How does a binder grip a surface that is both acidic and oily? This site on a bacterial protein of the macrophage migration inhibitory factor (MIF) family mixes carboxylates and exposed backbone, which are costly to strip of water, with nonpolar side chains that benefit from being covered. Our binder is a nanobody, and both chains are numbered sequentially, without an antibody numbering scheme. Every structure and every effect on binding here comes from computation, not experiment.

The target: MPIANCFIKDKHVSQQELQELTERWAEQVNVDIKDICLTFIPNCMQGGQQYDVLVNLYLPSLWDQDNIKQIQKSLLNILKGFFGTEASEIFIMTSIIRSGHVVEDGEIVEW

The starting nanobody, our first working design: QVQLQESGGGLVQPGGSLRLSCAASGTIFASATLGWYRQAPGKERELVASIRWNGRAEYAESVEGRFTISRDNVKNTLYLQMNSLKPEDTAMYYCRDEVKKSWGQGTQVTVSS

Here is the predicted structure of the unmutated complex.
């Protein structure tokens, strides 16, 4: 973890661009590339408040509030630069995942 | 810039124990994958133990059961508890941030009768 699901309104992104962006984010937040996942879900219709990028971010309960803020800010800056958009067009909502609420490599992960 | 500083090395008799520490700064510590490596004279640097963000650890076969890697995310410090030390454990020990690929300066461990 981190796991980020990004809903993208109308921009095509190649797999290579996504990989390079994820590597840059992983470096900034000091996460092994094998422990991070950035998913782009393209061509999303939105009702109500419009965003160029809408993000569901999932972080483990093991990390403190300062780490969470740093990771959120890093993701915002990476997406802002990549999409060439304003910070106000990016919405990030973070959910905290409790120990034992992850399955990885066929195992329940506890911390 | 990531800064890593090892301490706790020294001279110890066979069967003795030491605890190595690695203080980290200049990066997010809690998310890191971290490792202890060692290099004996005339040999290549080898992985001793690694620890993931979730606390899952892996060990070299030669140290399993004798060494314990741990981390303290409050103190931003990585540890290696070394028990039942043998002369073949004599080496310079290094901590590494596996993401930044950054090394500390090393701390010498010498096991001698």
């Amino acid at each position: 973890m981190p796991i980020a699901n990004c809903f993208i309104k109308d921009k095509h992104v190649s797999q290579q661009e996504l990989q390079e962006l994820t590597e840059r984010w992983a470096e900034q937040v000091n996460v092994d590339i094998k422990d991070i996942c950035l998913t782009f879900i393209p061509n999303c219709m939105q009702g109500g408040q419009q965003y160029d990028v809408l993000v569901n971010l999932y972080l483990p309960s093991l990390w403190d509030q300062d780490n969470i803020k740093q990771i959120q800010k890093s993701l915002l800056n990476i997406l802002k630069g990549f999409f060439g958009t304003e910070a106000s067009e990016i919405f990030i909502m973070t959910s905290i995942i409790r120990s034992g609420h992850v399955v990885e490599d066929g195992e329940i992960v506890e911390w | 810039q990531v800064q890593l500083q090892e301490s706790g090395g020294g001279l110890v008799q066979p069967g003795g124990s030491l605890r190595l520490s690695c203080a980290a700064s200049g990066t997010i510590f809690a998310s890191a994958t971290l490792g202890w490596y060692r290099q004996a004279p005339g040999k290549e640097r080898e992985l001793v133990a690694s620890i993931r963000w979730n606390g899952r650890a892996e060990y070299a076969e030669s140290v399993e059961g004798r060494f314990t890697i741990s981390r303290d995310n409050v103190k931003n410090t990585l540890y290696l508890q070394m028990n039942s030390l043998k002369p073949e454990d004599t080496a310079m020990y290094y901590c590494r941030d596996e993401v930044k690929k950054s090394w500390g300066q090393g701390t010498q461990v010498t096991v001698s009768s």

## A30Y in CDR1

The binder's A30 rests on the target's W63 and makes a backbone hydrogen bond to it. Does the A30Y mutant gain or lose affinity? It is predicted to lose a great deal.

The tyrosine reaches target L62, W63, D64 and N67, but the backbone bond to W63 goes, as do binder W53's contact with W63 and binder K100's salt bridge to target E27. The ring probably pushes its neighbours out of place.

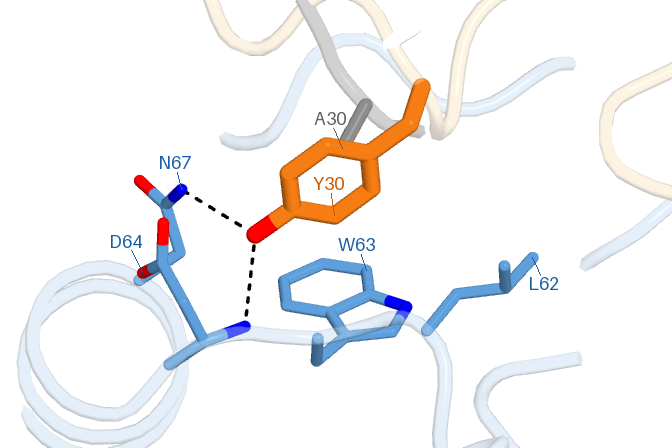
A30Y beside target L62, W63, D64 and N67, with the old side chain gray, the new one orange and target residues blue. Each close-up shows one of several predicted models, with close polar atoms joined by dashes; only those that persist from model to model count as bonds in the text.

## N54E in CDR2

The binder's N54 lies against target V109. Does the nanobody bind better with N54E? Yes, the prediction is better, and this becomes the working design.

Glutamate keeps V109 and adds target W111. No salt bridge appears, so the gain may come from its longer reach.

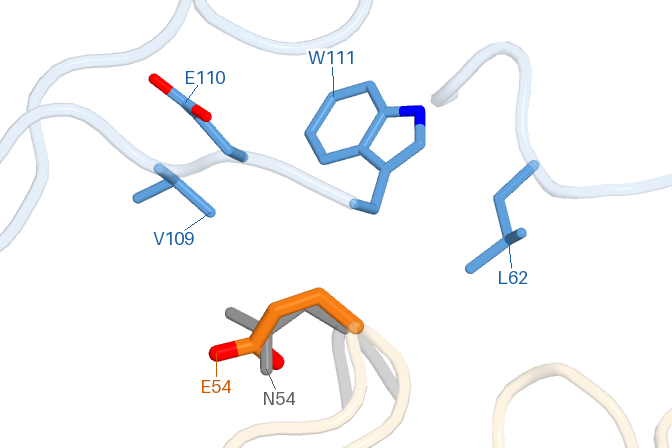
N54E with target V109, E110 and W111.

## R52Y in CDR2

The binder's R52 forms salt bridges with target D35 and E104. Should we expect R52Y to boost binding? No, expect a steep decline.

The mutant has no reliably modelled placement. A neutral ring presumably leaves those carboxylates without a countercharge.

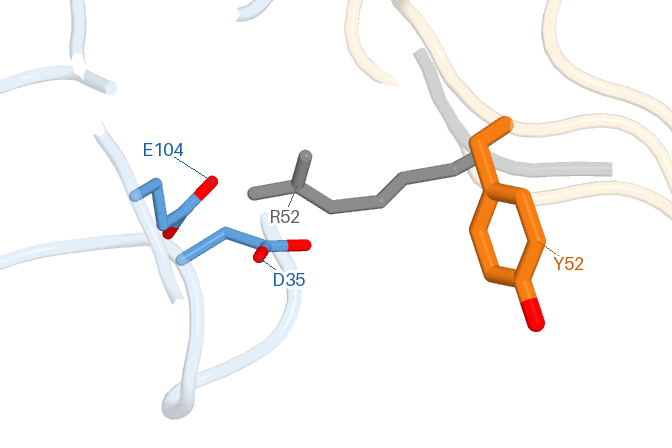
R52Y with target D35 and E104.

## S31N in CDR1

The binder's S31 hydrogen-bonds to the backbone of target V29 and N30 and touches W63. After S31N, is binding more or less avid? Less avid, the model suggests.

Asparagine keeps V29 and W63 and gains target V31 and N67, but drops the bond to N30. Binder T27, I28 and A30 also lose packing, so the amide may be too large here.

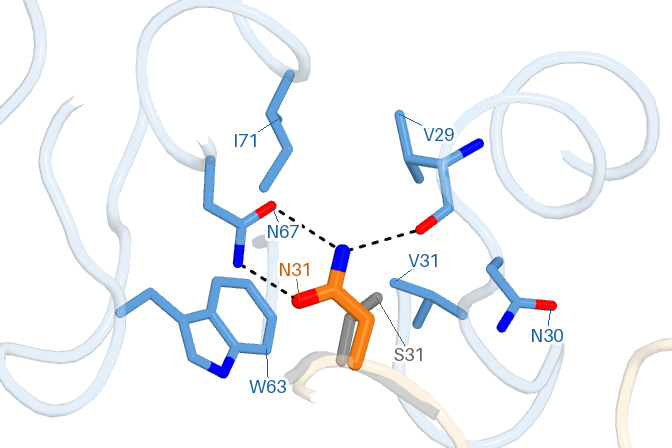
S31N among target V29, N30, V31, W63 and N67.

## D97F and K100R in CDR3

The binder's D97 hydrogen-bonds to target N30. Its K100 touches N30 and holds target E27 by a salt bridge and a bond to the backbone. We need a binder at least as good as the working design, so does D97F with K100R clear that bar? No, it is predicted to fall far short.

Phenylalanine only grazes N30, and arginine, though still positive, loses the salt bridge. Either loss could be responsible.

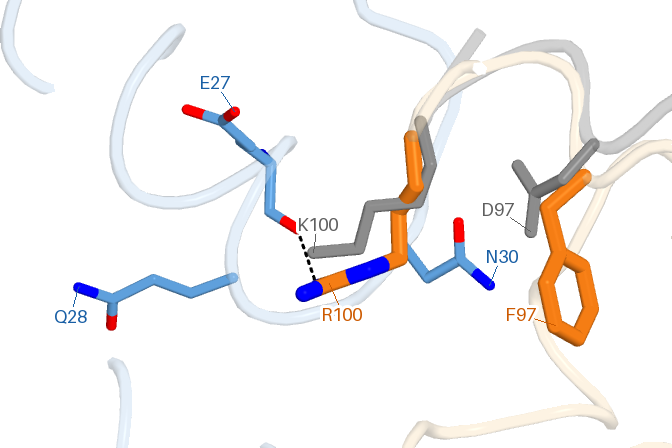
D97F and K100R near target E27, Q28 and N30.

## S31F in CDR1

Back to the binder's S31, with its hydroxyl beside the target's backbone. Does S31F strengthen or weaken the complex? It weakens it in the model.

The ring meets target V31, W63, N67 and I71, but cannot bond to V29 or N30. Added oily contact apparently fails to repay the lost hydrogen bonds.

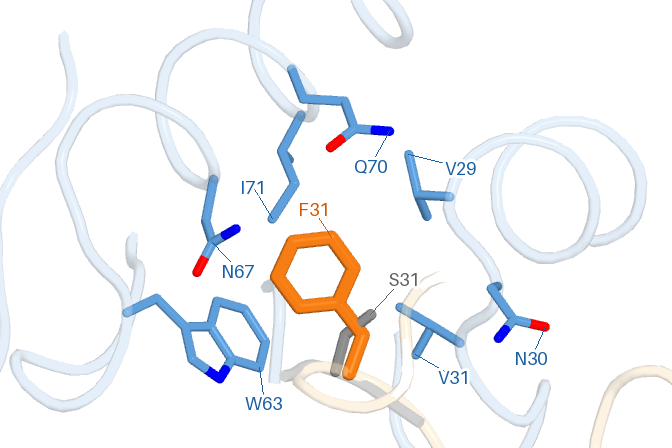
S31F among target V29, N30, V31, W63, N67 and I71.

## A32G and D97E

The binder's A32 just brushes target N30, to which its D97 is hydrogen-bonded. Is affinity gained or lost with A32G and D97E? The predicted loss is large.

No trustworthy complex emerges. Glycine may loosen CDR1, or the longer acid may overshoot N30; the pair cannot tell us which.

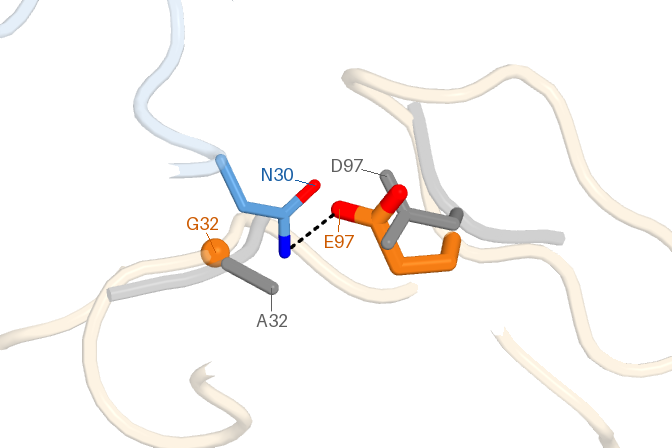
A32G and D97E with target N30.

## R52G in CDR2

The binder's R52 bridges target D35 and E104, and R52G removes its side chain altogether. Is binding better? No, it is computed to be far worse.

The placement is again uncertain. Since a large ring and an empty space both fare badly, the missing charge is a likely common cause.

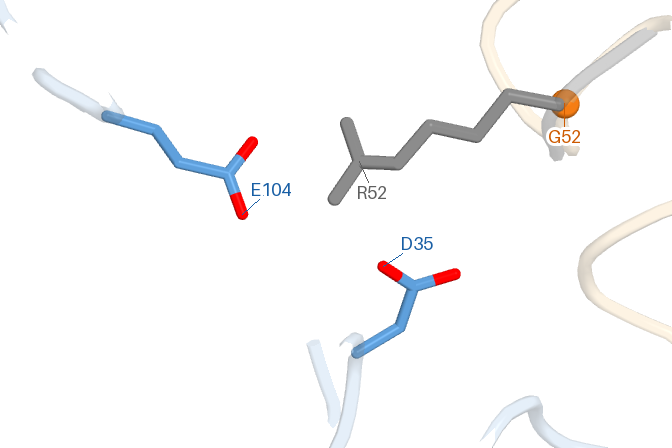
R52G, laid onto the earlier design's pose, with target D35 and E104.

## E54S and V99Q

The binder's E54 leans on target V109 and W111, and its V99 on target N30, V31 and D32. Should we expect a boost from E54S with V99Q? No, expect a sharp fall.

The model settles on no dependable arrangement. Serine shortens one side chain and glutamine makes the other polar, so packing could suffer at either spot.

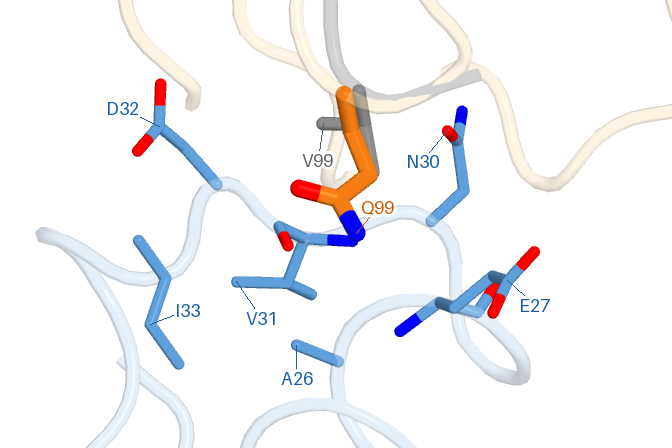
V99Q near target E27, N30, V31 and D32.

## W53H and D97F

The binder's W53 nestles among target M1, D35, P60, L62, W63 and W111, while its D97 bonds to target N30. After W53H and D97F, is binding more or less avid? Much less, by prediction.

No convincing docking results. Histidine probably underfills this largely nonpolar hollow, but D97F also sacrifices a hydrogen-bonding group, so blame cannot be assigned.

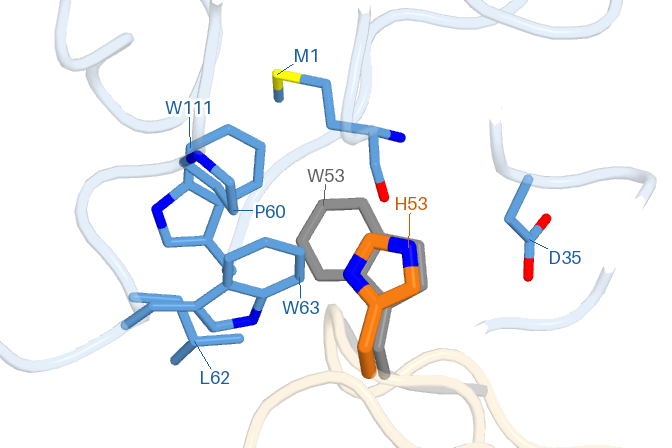
W53H among target M1, D35, P60, L62, W63 and W111.

## S31L and W53Y

The binder's S31 bonds to the target's backbone, and its W53 fills that hollow. Does S31L with W53Y at least match the working design? No, its predicted binding is far weaker.

Leucine packs widely but forfeits serine's hydrogen bonds. Tyrosine bonds to the backbone of target M1 but loses W111. Binder R56 gains a salt bridge to target E104, which seemingly cannot offset the losses.

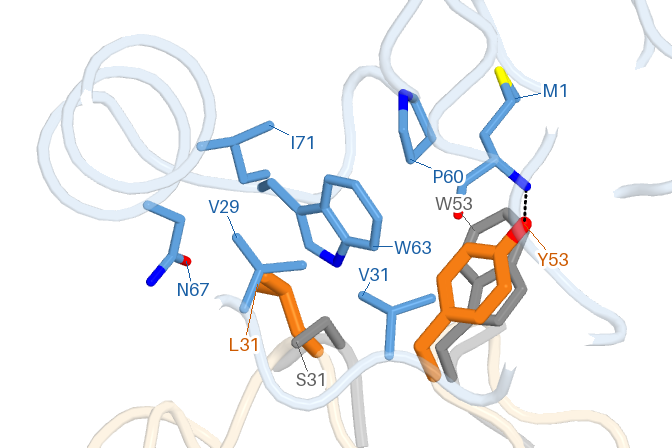
S31L and W53Y with target M1, V29, V31, P60, W63 and N67.

## A30P and T33P in CDR1

The binder's A30 makes a backbone bond to target W63, and its T33 skims target D32 and D35. Do A30P and T33P strengthen or weaken the complex? They are predicted to weaken it greatly.

The prolines touch W63 and D32 respectively, but A30's hydrogen bond goes, as does binder I28's to target N30. Proline lacks a backbone NH and restricts the chain, so either swap could distort the loop.

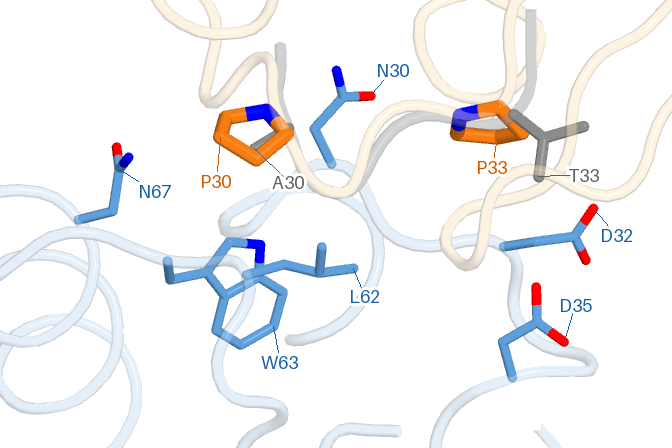
A30P and T33P with target N30, D32, D35 and W63.

## T33V and R52K

The binder's T33 hardly reaches target D32 and D35, while its R52 pairs with D35 and E104. Does T33V with R52K gain or lose affinity? It loses heavily in the calculation.

Valine remains peripheral. Lysine keeps D35 but misses E104, and binder W53 slips off target M1 and D35. Arginine's broad charged tip may be needed to span the acids, although lysine is not tested alone.

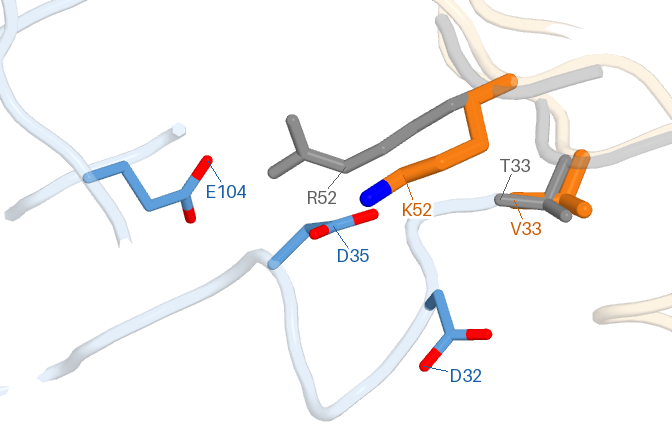
T33V and R52K with target D32, D35 and E104.

## A30P and V99I

The binder's A30 sits on target W63, and its V99 against target N30, V31 and D32. Is binding better with A30P and V99I? No, the prediction is much worse.

The complex cannot be modelled with confidence. Proline again threatens the backbone bond, but isoleucine's extra carbon could also crowd the target.

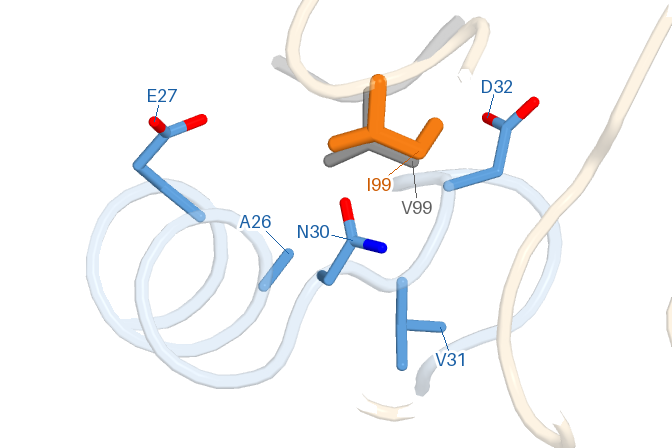
V99I near target E27, N30, V31 and D32.

## E54V in CDR2

The binder's E54 touches target V109 and W111. Should we expect E54V to boost binding? No, expect a large drop.

Valine keeps V109 but loses W111, suggesting that reach matters more than oiliness. Yet the original asparagine also missed W111, so the contacts do not fully explain the size of the drop.

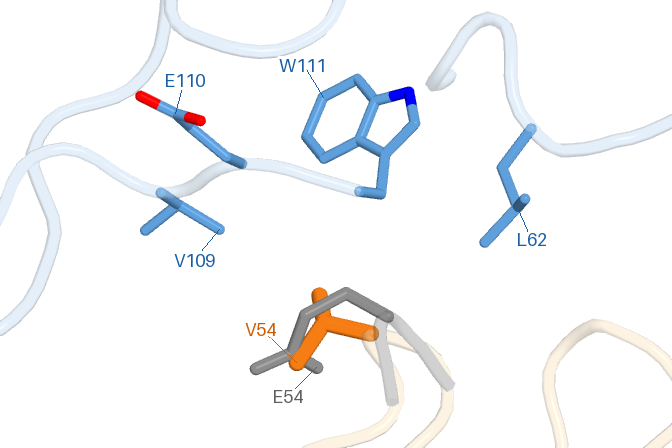
E54V with target V109, E110 and W111.

## S31I in CDR1

The binder's S31 lies between target W63 and the backbone of V29 and N30. After S31I, is binding more or less avid? Far less, the model indicates.

It finds no credible fit. Isoleucine adds bulk and removes the hydroxyl, probably leaving the target's backbone without a partner.

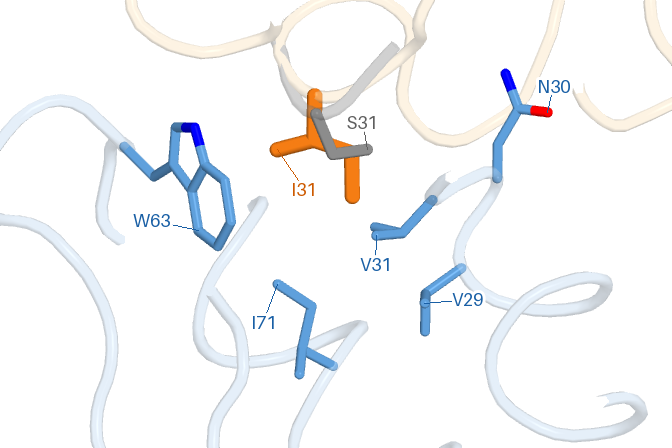
S31I among target V29, N30, V31, W63 and I71.

## A30L and R52K

The binder's A30 contacts target W63, and its R52 pairs with target D35 and E104. Does A30L with R52K hold the working design's level? No, it is computed to fall well below.

With no reliable structure, we can only suspect that leucine crowds W63, that lysine covers the acids poorly, or both.

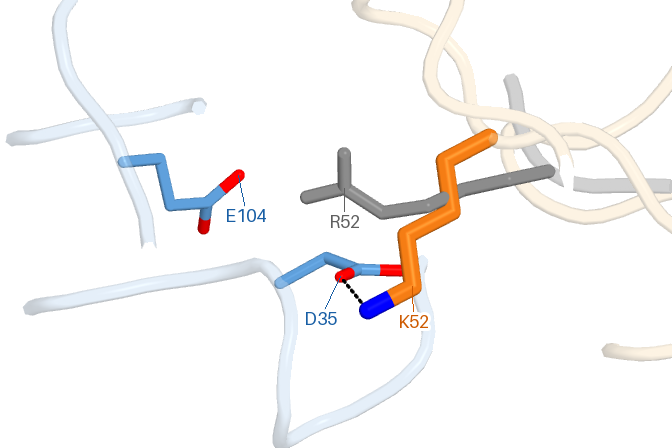
R52K with target D35 and E104.

## S31T and T33R in CDR1

The binder's S31 bonds to the backbone of target V29 and N30, and its T33 scarcely meets target D32 and D35. Do S31T and T33R strengthen or weaken the complex? They are predicted to strengthen it, and both join E54 in the working design.

Threonine keeps the hydrogen bonds and the W63 contact while adding packing on target V31. Arginine forms salt bridges with D32 and D35, despite the like charge of target K34 nearby. Either swap, or both, could supply the gain.

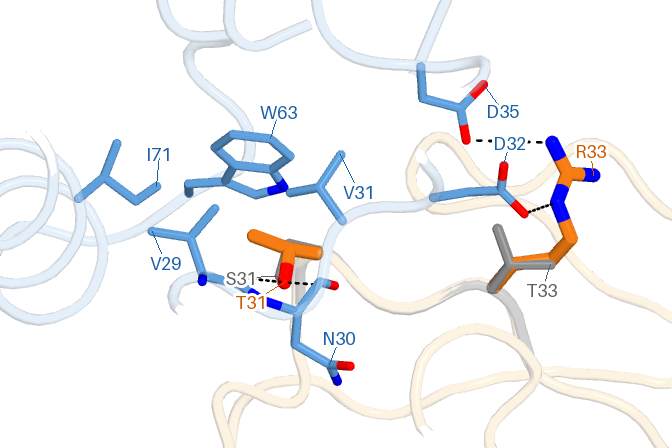
S31T and T33R with target V29, N30, V31, D32, D35 and W63.

## T31F in CDR1

The binder's T31 now bonds to the backbone of target V29 and N30 and touches V31 and W63. Does T31F gain or lose affinity? A large loss is predicted.

The ring packs on target V29, V31, W63, N67 and I71, but threonine's hydrogen bonds vanish, along with binder A30's bond to W63. Once more, bulk seems a poor exchange for a well-placed hydroxyl.

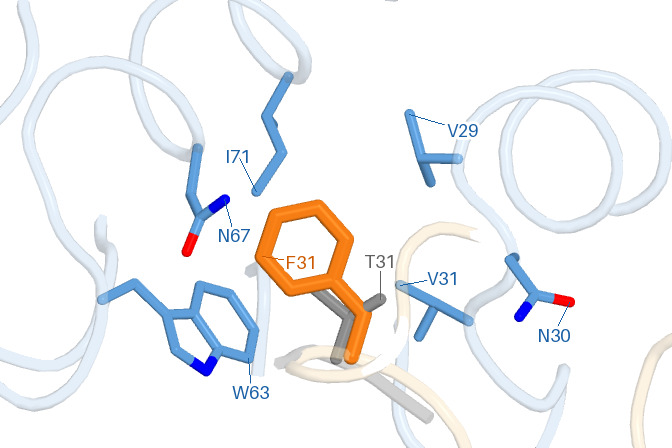
T31F among target V29, N30, V31, W63, N67 and I71.

## What does this target want?

The best design carries S31T, T33R and N54E, and is predicted to bind better than the start, with a confidently modelled interface.

Its sequence: QVQLQESGGGLVQPGGSLRLSCAASGTIFATARLGWYRQAPGKERELVASIRWEGRAEYAESVEGRFTISRDNVKNTLYLQMNSLKPEDTAMYYCRDEVKKSWGQGTQVTVSS

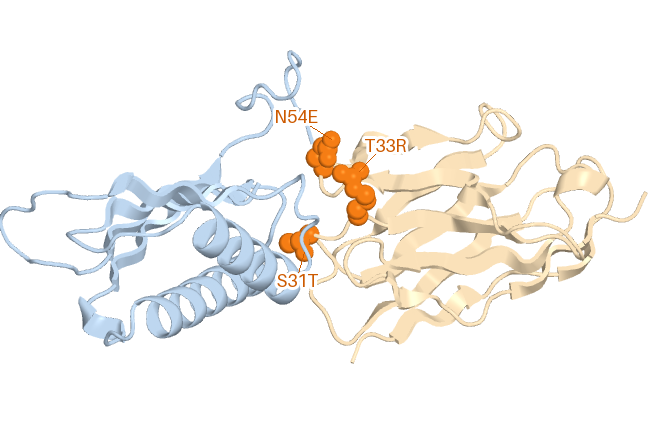
The final complex, with the target pale blue, the binder pale orange and the side chains that differ from the start as orange spheres.

The predictions favor positive charge facing the target's acids: arginine at binder position 52 for D35 and E104, and probably arginine at 33 for D32 and D35. Beside target W63, they favor small residues, with alanine at binder position 30 and serine or threonine at 31 to hydrogen-bond to the backbone of target V29 and N30. At binder position 54, glutamate does best, apparently by reaching target W111.

They also favor keeping the binder's W53 in its nonpolar hollow, D97 and V99 against target N30, and K100 paired with target E27, although these positions change only in paired swaps. What they discourage is bulk at binder positions 30 and 31, proline in that stretch of CDR1, and loss of the arginine at 52. On this surface, extra contact tends not to pay when it costs a hydrogen bond or salt bridge already in place.